Designing a minibinder against CheD

The starting design is a helical minibinder of 63 residues, modelled on its target, the probable bacterial chemoreceptor glutamine deamidase CheD.

Target sequence: MNGTLINVGVAQVKTGENPAVLRTILGSCVGICIYDRMKKIGGLAHILLPTDTSGGSNPEKFADTAIPLLVQMLIKQGAKKEFMSAKIAGGASMFKFDANVALGQIGDRNIEETKKALQKLQIPILEEDVGGNAGRVIDFFLEDGRLKVKASGQEKIYYKV

Starting binder sequence: MSEEMKIMYQIIKNDVLAVAILEPEATEEMVRKVLKEIKKKRPELTLEDIEELLRVFRENIGQ

Helix 1 makes most of the interface. Its I7 and I11 rest on target I25, D15 hydrogen-bonds to target S28, and L17, A18, I21 and L22 cover target L48 and L49. In the following loop, E23 forms a salt bridge with target R109. Helix 2 adds V34 and I38 against target F95.

All structures are computed, and every verdict on binding comes from a predicted score for the interface, not a measurement. Each trial is compared with the reference, the best design so far, and its swaps carry forward only if it becomes the new reference. Residues belong to the binder unless marked as the target's.

1. Problem: What does I7L/N14I/E23W do to the starting design? Solution: It scores below the reference. I7 normally touches target I25 and V137, N14 meets target V10, and E23 pairs with target R109, but the variant cannot be placed reliably. Tryptophan brings bulk and removes the charge needed for a salt bridge, though any of the swaps could be responsible.

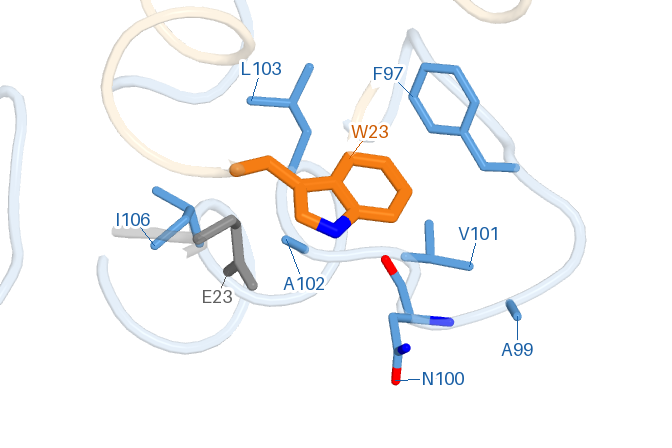
E23W is shown near target V101, A102 and L103, with the old side chain gray, the new one orange and target residues blue. Here and below, any dashes link polar atoms that lie close in one sampled model; some don't hold up in repeat predictions, and the text doesn't count them.

2. Problem: How does M30N/L35I, in helix 2, compare? Solution: Predicted affinity is essentially unchanged, so the reference stays. M30 lies against target V101, whereas the shorter, polar N30 only grazes target F97. Position 35 loses a faint touch on target F95, and I11 picks up target G135. The lost contacts appear to matter little here.

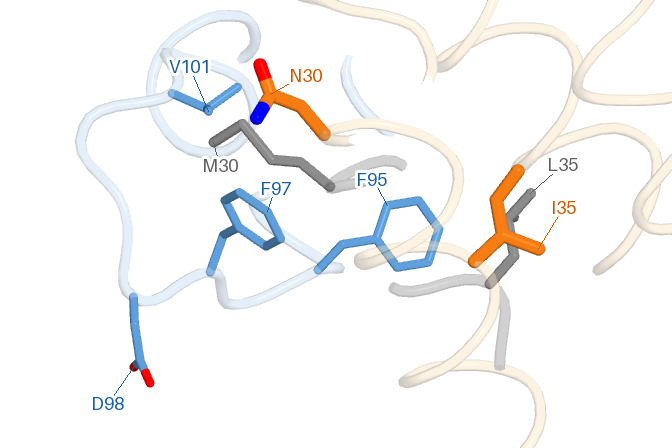
M30N and L35I are shown with target F95, F97 and V101.

3. Problem: What follows from I11F/I12V/L22E? Solution: The swaps are predicted to destabilize the complex. In the reference, I11 nestles against target I25, L26 and M94, I12 against target F95, and L22 against target L49, P50 and I106. No dependable arrangement emerges for the variant. A charge on the greasy patch around position 22 may be costly, as may the altered shapes at 11 and 12.

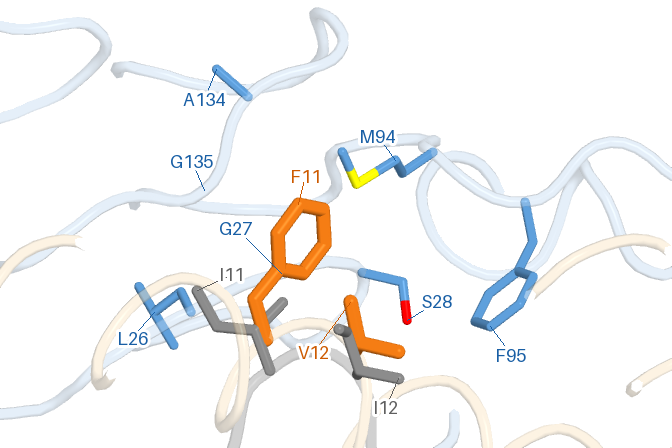
I11F and I12V are shown with target L26, M94 and F95.

4. Problem: How does the binder fare with D15N/I21R/E25L? Solution: Its predicted affinity is lower, and its placement becomes uncertain. D15 had hydrogen-bonded to target S28, backbone included, I21 had touched target L49, and E25 had no lasting partner. Neutral asparagine may accept those bonds less well, and arginine may suit the leucine surface poorly, but the trial cannot separate these effects.

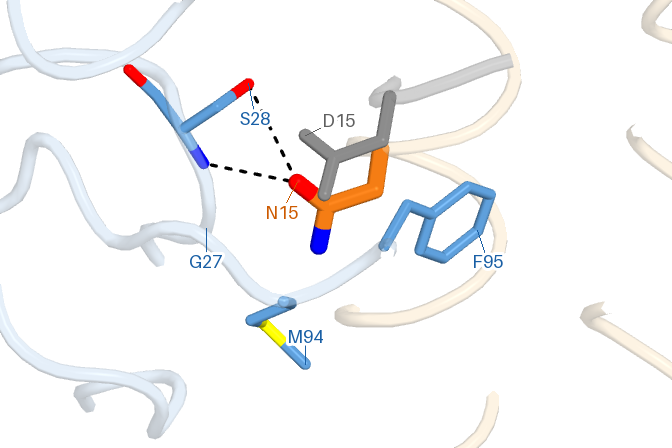
D15N is shown with target G27, S28 and F95.

5. Problem: What is the effect of L22G/E23N/E28P? Solution: This design scores below the reference. Glycine removes the side chain that covered target L49, P50 and I106, and asparagine cannot keep the salt bridge to target R109. E28 had no regular contact, but proline could alter the start of helix 2. The model settles on no clear binding position, leaving the cause open.

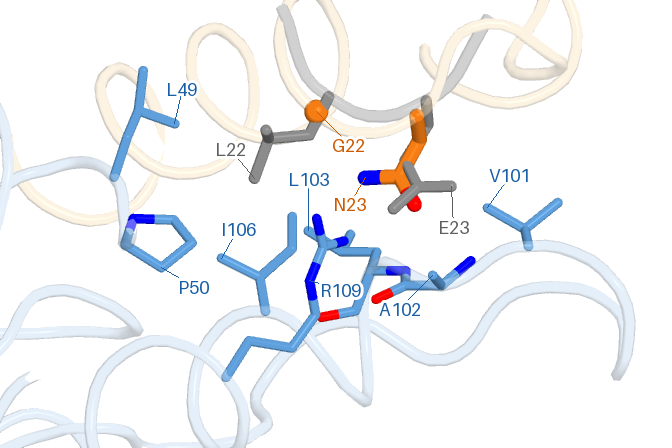
L22G and E23N are shown near target L49, I106 and R109, with the variant laid onto the earlier design's pose.

6. Problem: What happens with L22Y/E23L, where helix 1 ends? Solution: The pair is predicted to stabilize the complex and becomes the reference. Y22 keeps leucine's contacts with target L49, P50 and I106 and also reaches target R109. L23 gives up the salt bridge and lies against target A102, L103 and I106. Elsewhere, Q10 gains target I25 and I11 gains target G135. Broader packing plausibly outweighs the lost charge pair.

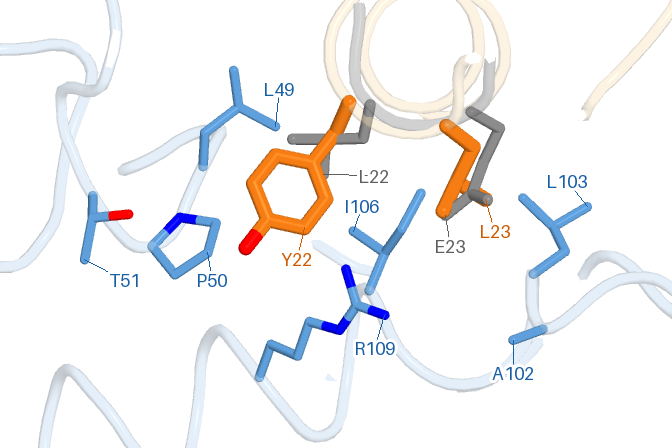
L22Y and E23L are shown with target L49, P50, I106 and R109.

7. Problem: Where does I21Y/Y22F/M30W leave the design? Solution: Predicted affinity falls. Y21 adds target L48 to its contact with target L49, and F22 keeps tyrosine's neighbours. Position 30 moves from target F97, its partner in this reference, to target V101. K33 gains target F97 while Q10 loses target I25. These contacts do not clearly explain the drop, though the missing hydroxyl at 22 is one candidate.

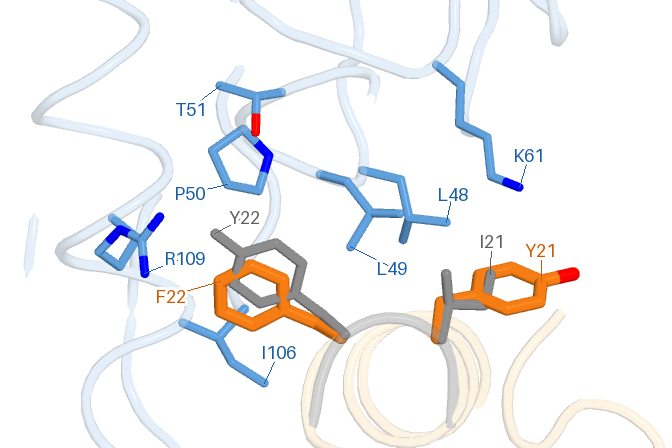
Y22F and I21Y are shown with target L48, L49, P50 and R109.

8. Problem: How does I11L/M30F measure up? Solution: It scores above the reference and replaces it. L11 holds target I25, L26 and M94 but lets go of target G135, position 30 moves from target F97 to A99, and I7 loses target V137. The contacts offer no obvious reason for the gain. Leucine generally suits a helix better than isoleucine, which may contribute.

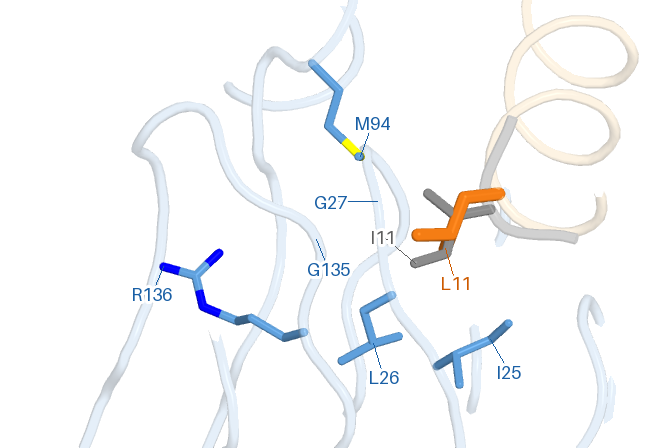
I11L is shown with target I25, L26, M94 and G135.

9. Problem: What comes of Q10R/F30M? Solution: The predicted affinity is lower. R10 touches target I25 as glutamine did, and Y22 gains packing against target R109. However, M30 has no consistent partner where F30 met target A99. This hints that the phenyl ring is useful, although the new positive charge at 10 could also be at fault.

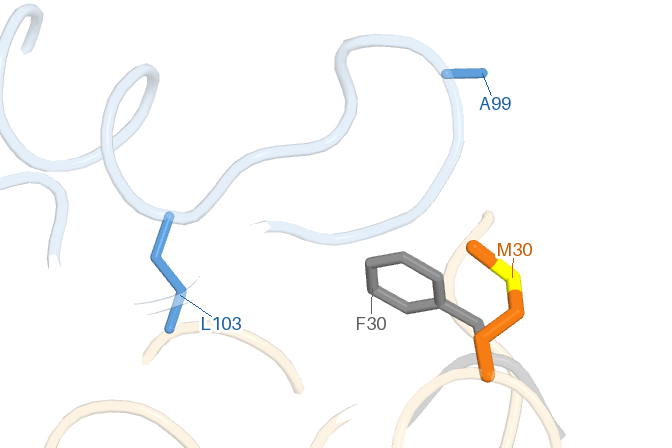
F30M is shown with target A99 and L103.

10. Problem: How does the complex respond to I12W/I38V? Solution: The variant scores far below the reference. Both positions touch target F95 before and after, and D15 gains target L103, so no lost contact accounts for the fall. One side chain grows considerably while the other shrinks, which may spoil the fit around the target's ring.

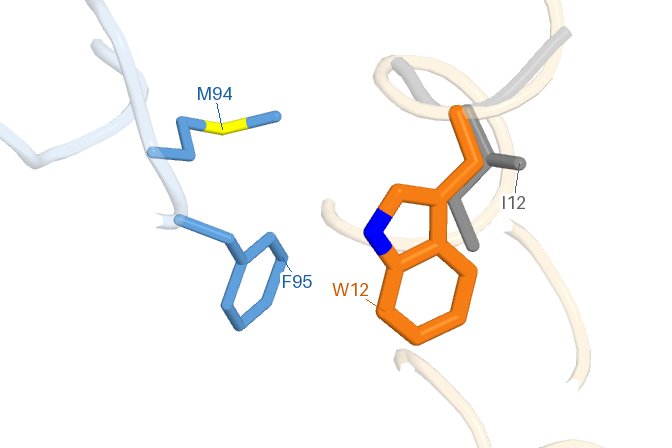
I12W is shown with target M94 and F95.

11. Problem: What does K33R/I38R do in helix 2? Solution: It is predicted to destabilize the complex severely. K33 had no stable target contact, and arginine preserves its charge. I38 lay against target F95, so a long, charged side chain there is the likelier culprit. The variant has no trustworthy placement in which to check this.

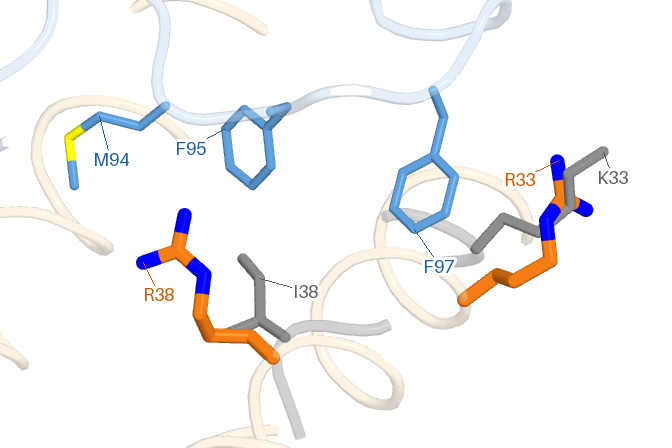
I38R and K33R are shown with target M94, F95 and F97.

12. Problem: What is the result of L11H/A18P/L23F? Solution: Predicted affinity is much lower, and the binder shifts. H11 leaves target I25 and L26 for target G27 and F95, keeping target M94. P18 retains target L48 but loses target I106, while F23 spreads from target I106 onto N100, A102 and L103. D15 gains a bond to the backbone of target C29, but I7 and Q10 lose target I25, and N14 loses target V10. Proline may distort helix 1, and histidine may fit the nonpolar site badly.

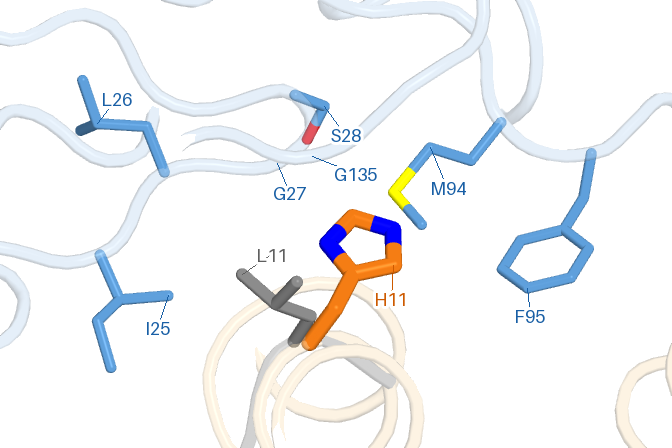
L11H is shown with target I25, L26, G27, M94 and F95.

13. Problem: How does I7Q/A18G/Y22F compare with the reference? Solution: It scores far below, with no convincing placement. Previously, I7 covered target I25, A18 fitted against target L48 and I106, and Y22 hydrogen-bonded to target R109. Glutamine adds polarity, glycine removes a methyl group and tends to loosen helices, and phenylalanine lacks the bonding hydroxyl. Any of these could contribute.

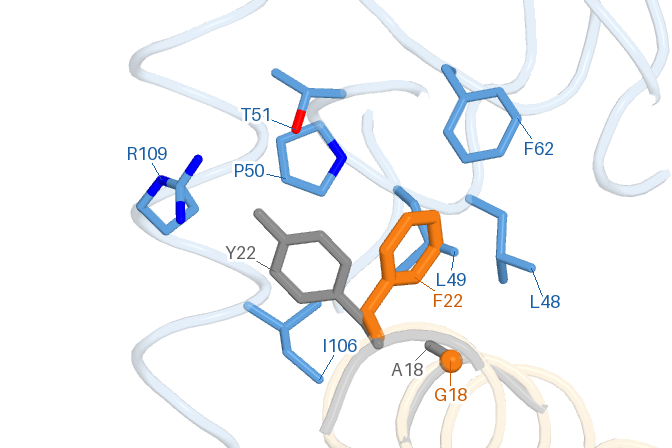
Y22F and A18G are shown near target L48, I106 and R109, with the variant laid onto the earlier design's pose.

14. Problem: What changes with L11N/D15E/Q63M? Solution: Predicted affinity drops sharply. N11 bonds to the backbone of target G27 and touches target M94 and F95, but abandons target I25 and L26. E15 keeps the bonds to target S28, and position 63 still only brushes target S54 and K61. Y22 and L23 gain packing, while L17 loses target L48 and A18 loses target I106. A hydrogen bond at 11 seems a poor substitute for nonpolar contact, though the longer E15 may also displace the helix.

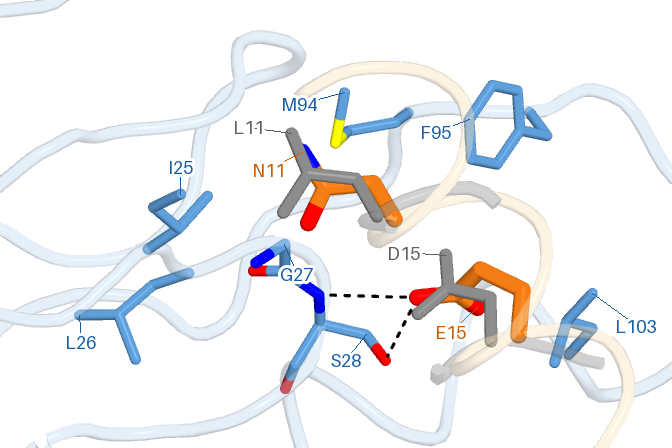
L11N and D15E are shown with target L26, G27, S28 and M94.

15. Problem: What does M8L/N14H/L47D bring? Solution: The design scores above the reference and takes its place. Position 8 moves from target M94 to F95. H14 keeps asparagine's contact with target V10 and adds target I25, perhaps because its ring offers more surface. Position 47, in helix 3, has no steady partner either way. No single swap can be credited.

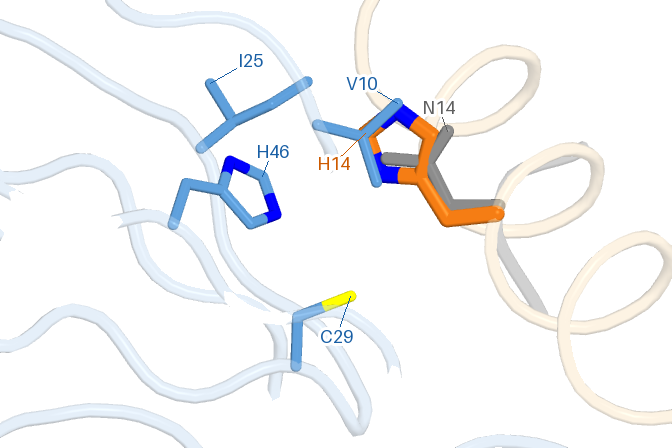
N14H is shown with target V10, I25 and H46.

16. Problem: How does Q10E/K39R fare? Solution: Predicted affinity stays about level, and neither swap is kept. Q10 rests on target I25, which E10 only skims. Neither lysine nor arginine at 39 engages the target consistently, so both positions appear peripheral.

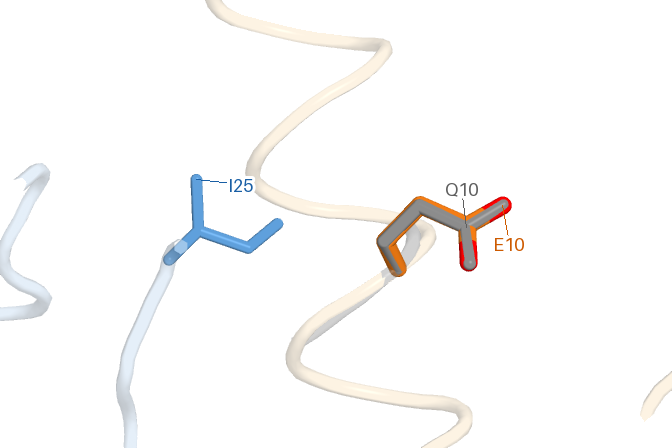
Q10E is shown with target I25.

17. Problem: What about Q10E/L23N? Solution: These swaps are predicted to stabilize the complex, giving a new reference. E10 again only skims target I25. L23, by now against target D98 and V101, becomes an asparagine touching just V101. Y22 trades its hydrogen bond with target R109 for one to the backbone of target G104. Since Q10E made little difference alongside K39R, L23N is the likelier cause, perhaps by letting the tyrosine reposition. Its presence in trial 5 shows that N23 alone guarantees nothing.

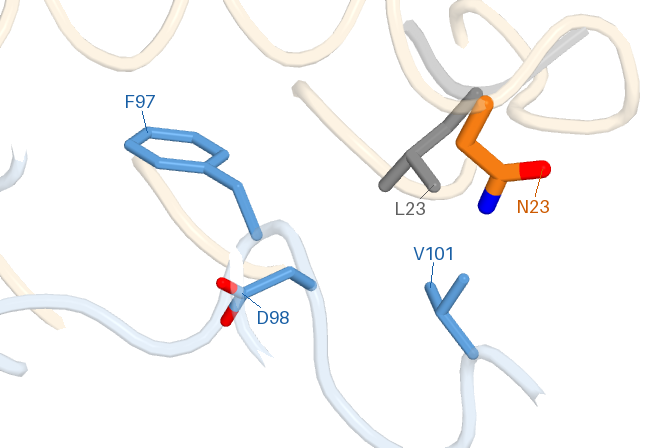
L23N is shown with target F97, D98 and V101.

18. Problem: What is the outcome of K39R/R42Y? Solution: The variant scores on a par with the reference, which is retained. Neither position holds a target contact before or after, and E10 settles onto target I25. The swaps probably lie too far from the interface to matter.

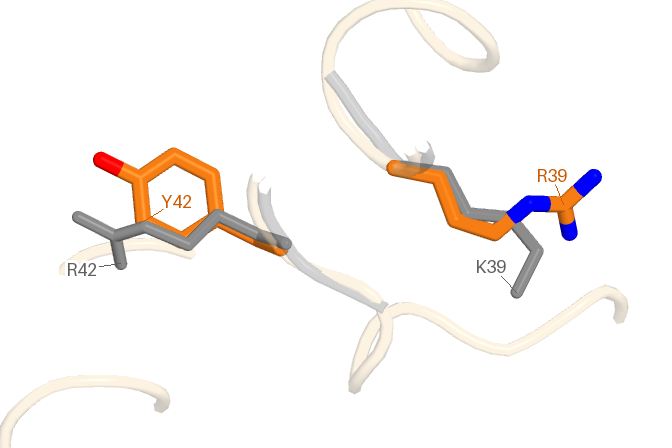
K39R and R42Y are shown, with no target residue close enough to be drawn.

19. Problem: How does L8K/V31W affect the design? Solution: Predicted affinity is far lower, and the binder can no longer be positioned with confidence. L8 had rested on target F95 and V31 on target F97. A charge beside one ring, or a bulky tryptophan crowding the other, could each disrupt this nonpolar surface.

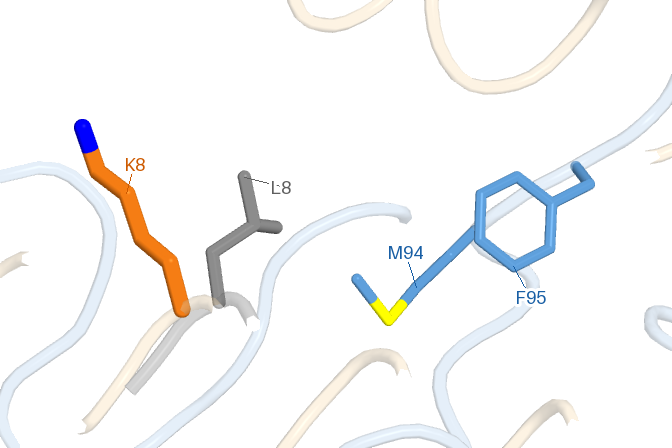
L8K is shown with target M94 and F95.

The best design overall comes from trial 17. It carries M8L/Q10E/I11L/N14H/L22Y/E23N/M30F/L47D, scores far above the start, and has a confidently predicted interface.

Final binder sequence: MSEEMKILYELIKHDVLAVAIYNPEATEEFVRKVLKEIKKKRPELTDEDIEELLRVFRENIGQ

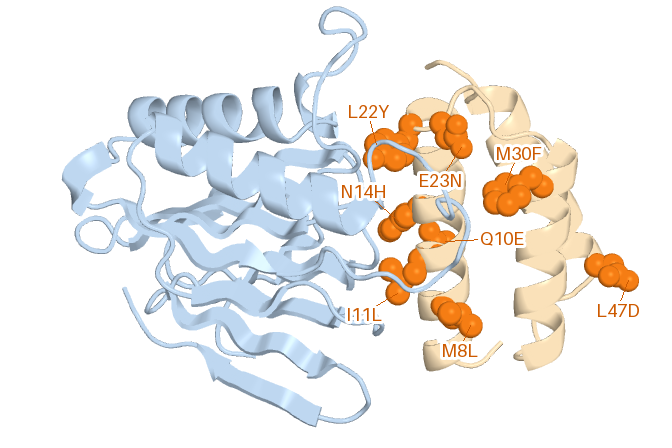
The whole final complex is shown with the target pale blue, the binder pale orange and the side chains that differ from the start as orange spheres.

Against CheD, the predictions favor a largely nonpolar helix 1 with a few well-placed polar groups. I7 and L11 cover target I25, with L11 also reaching target L26 and M94, and H14 spans target V10 and I25. D15 supplies a hydrogen bond to target S28. L17, the small A18 and I21 lie along target L48 and L49. At 22 the favored residue is tyrosine, whose ring sits among target L49, V101, L103 and I106 while it bonds to the backbone of target G104. Asparagine suits the neighbouring position 23 in this setting, and the original salt bridge is dispensable.

The target's F95 and F97 call for a close hydrophobic cradle, formed by L8, I12, V16 and V19 from helix 1 and F30, V31, V34, L35 and I38 from helix 2. Swaps at 39 and 42 make little predicted difference.

Because the swaps came in groups, the cautions are inferences. The predictions disfavor designs with charge at 8, 21, 22 or 38, polar or aromatic residues at 11, tryptophan at 12 or 31, glycine or proline at 18, a replacement for D15, or the loss of the tyrosine hydroxyl at 22.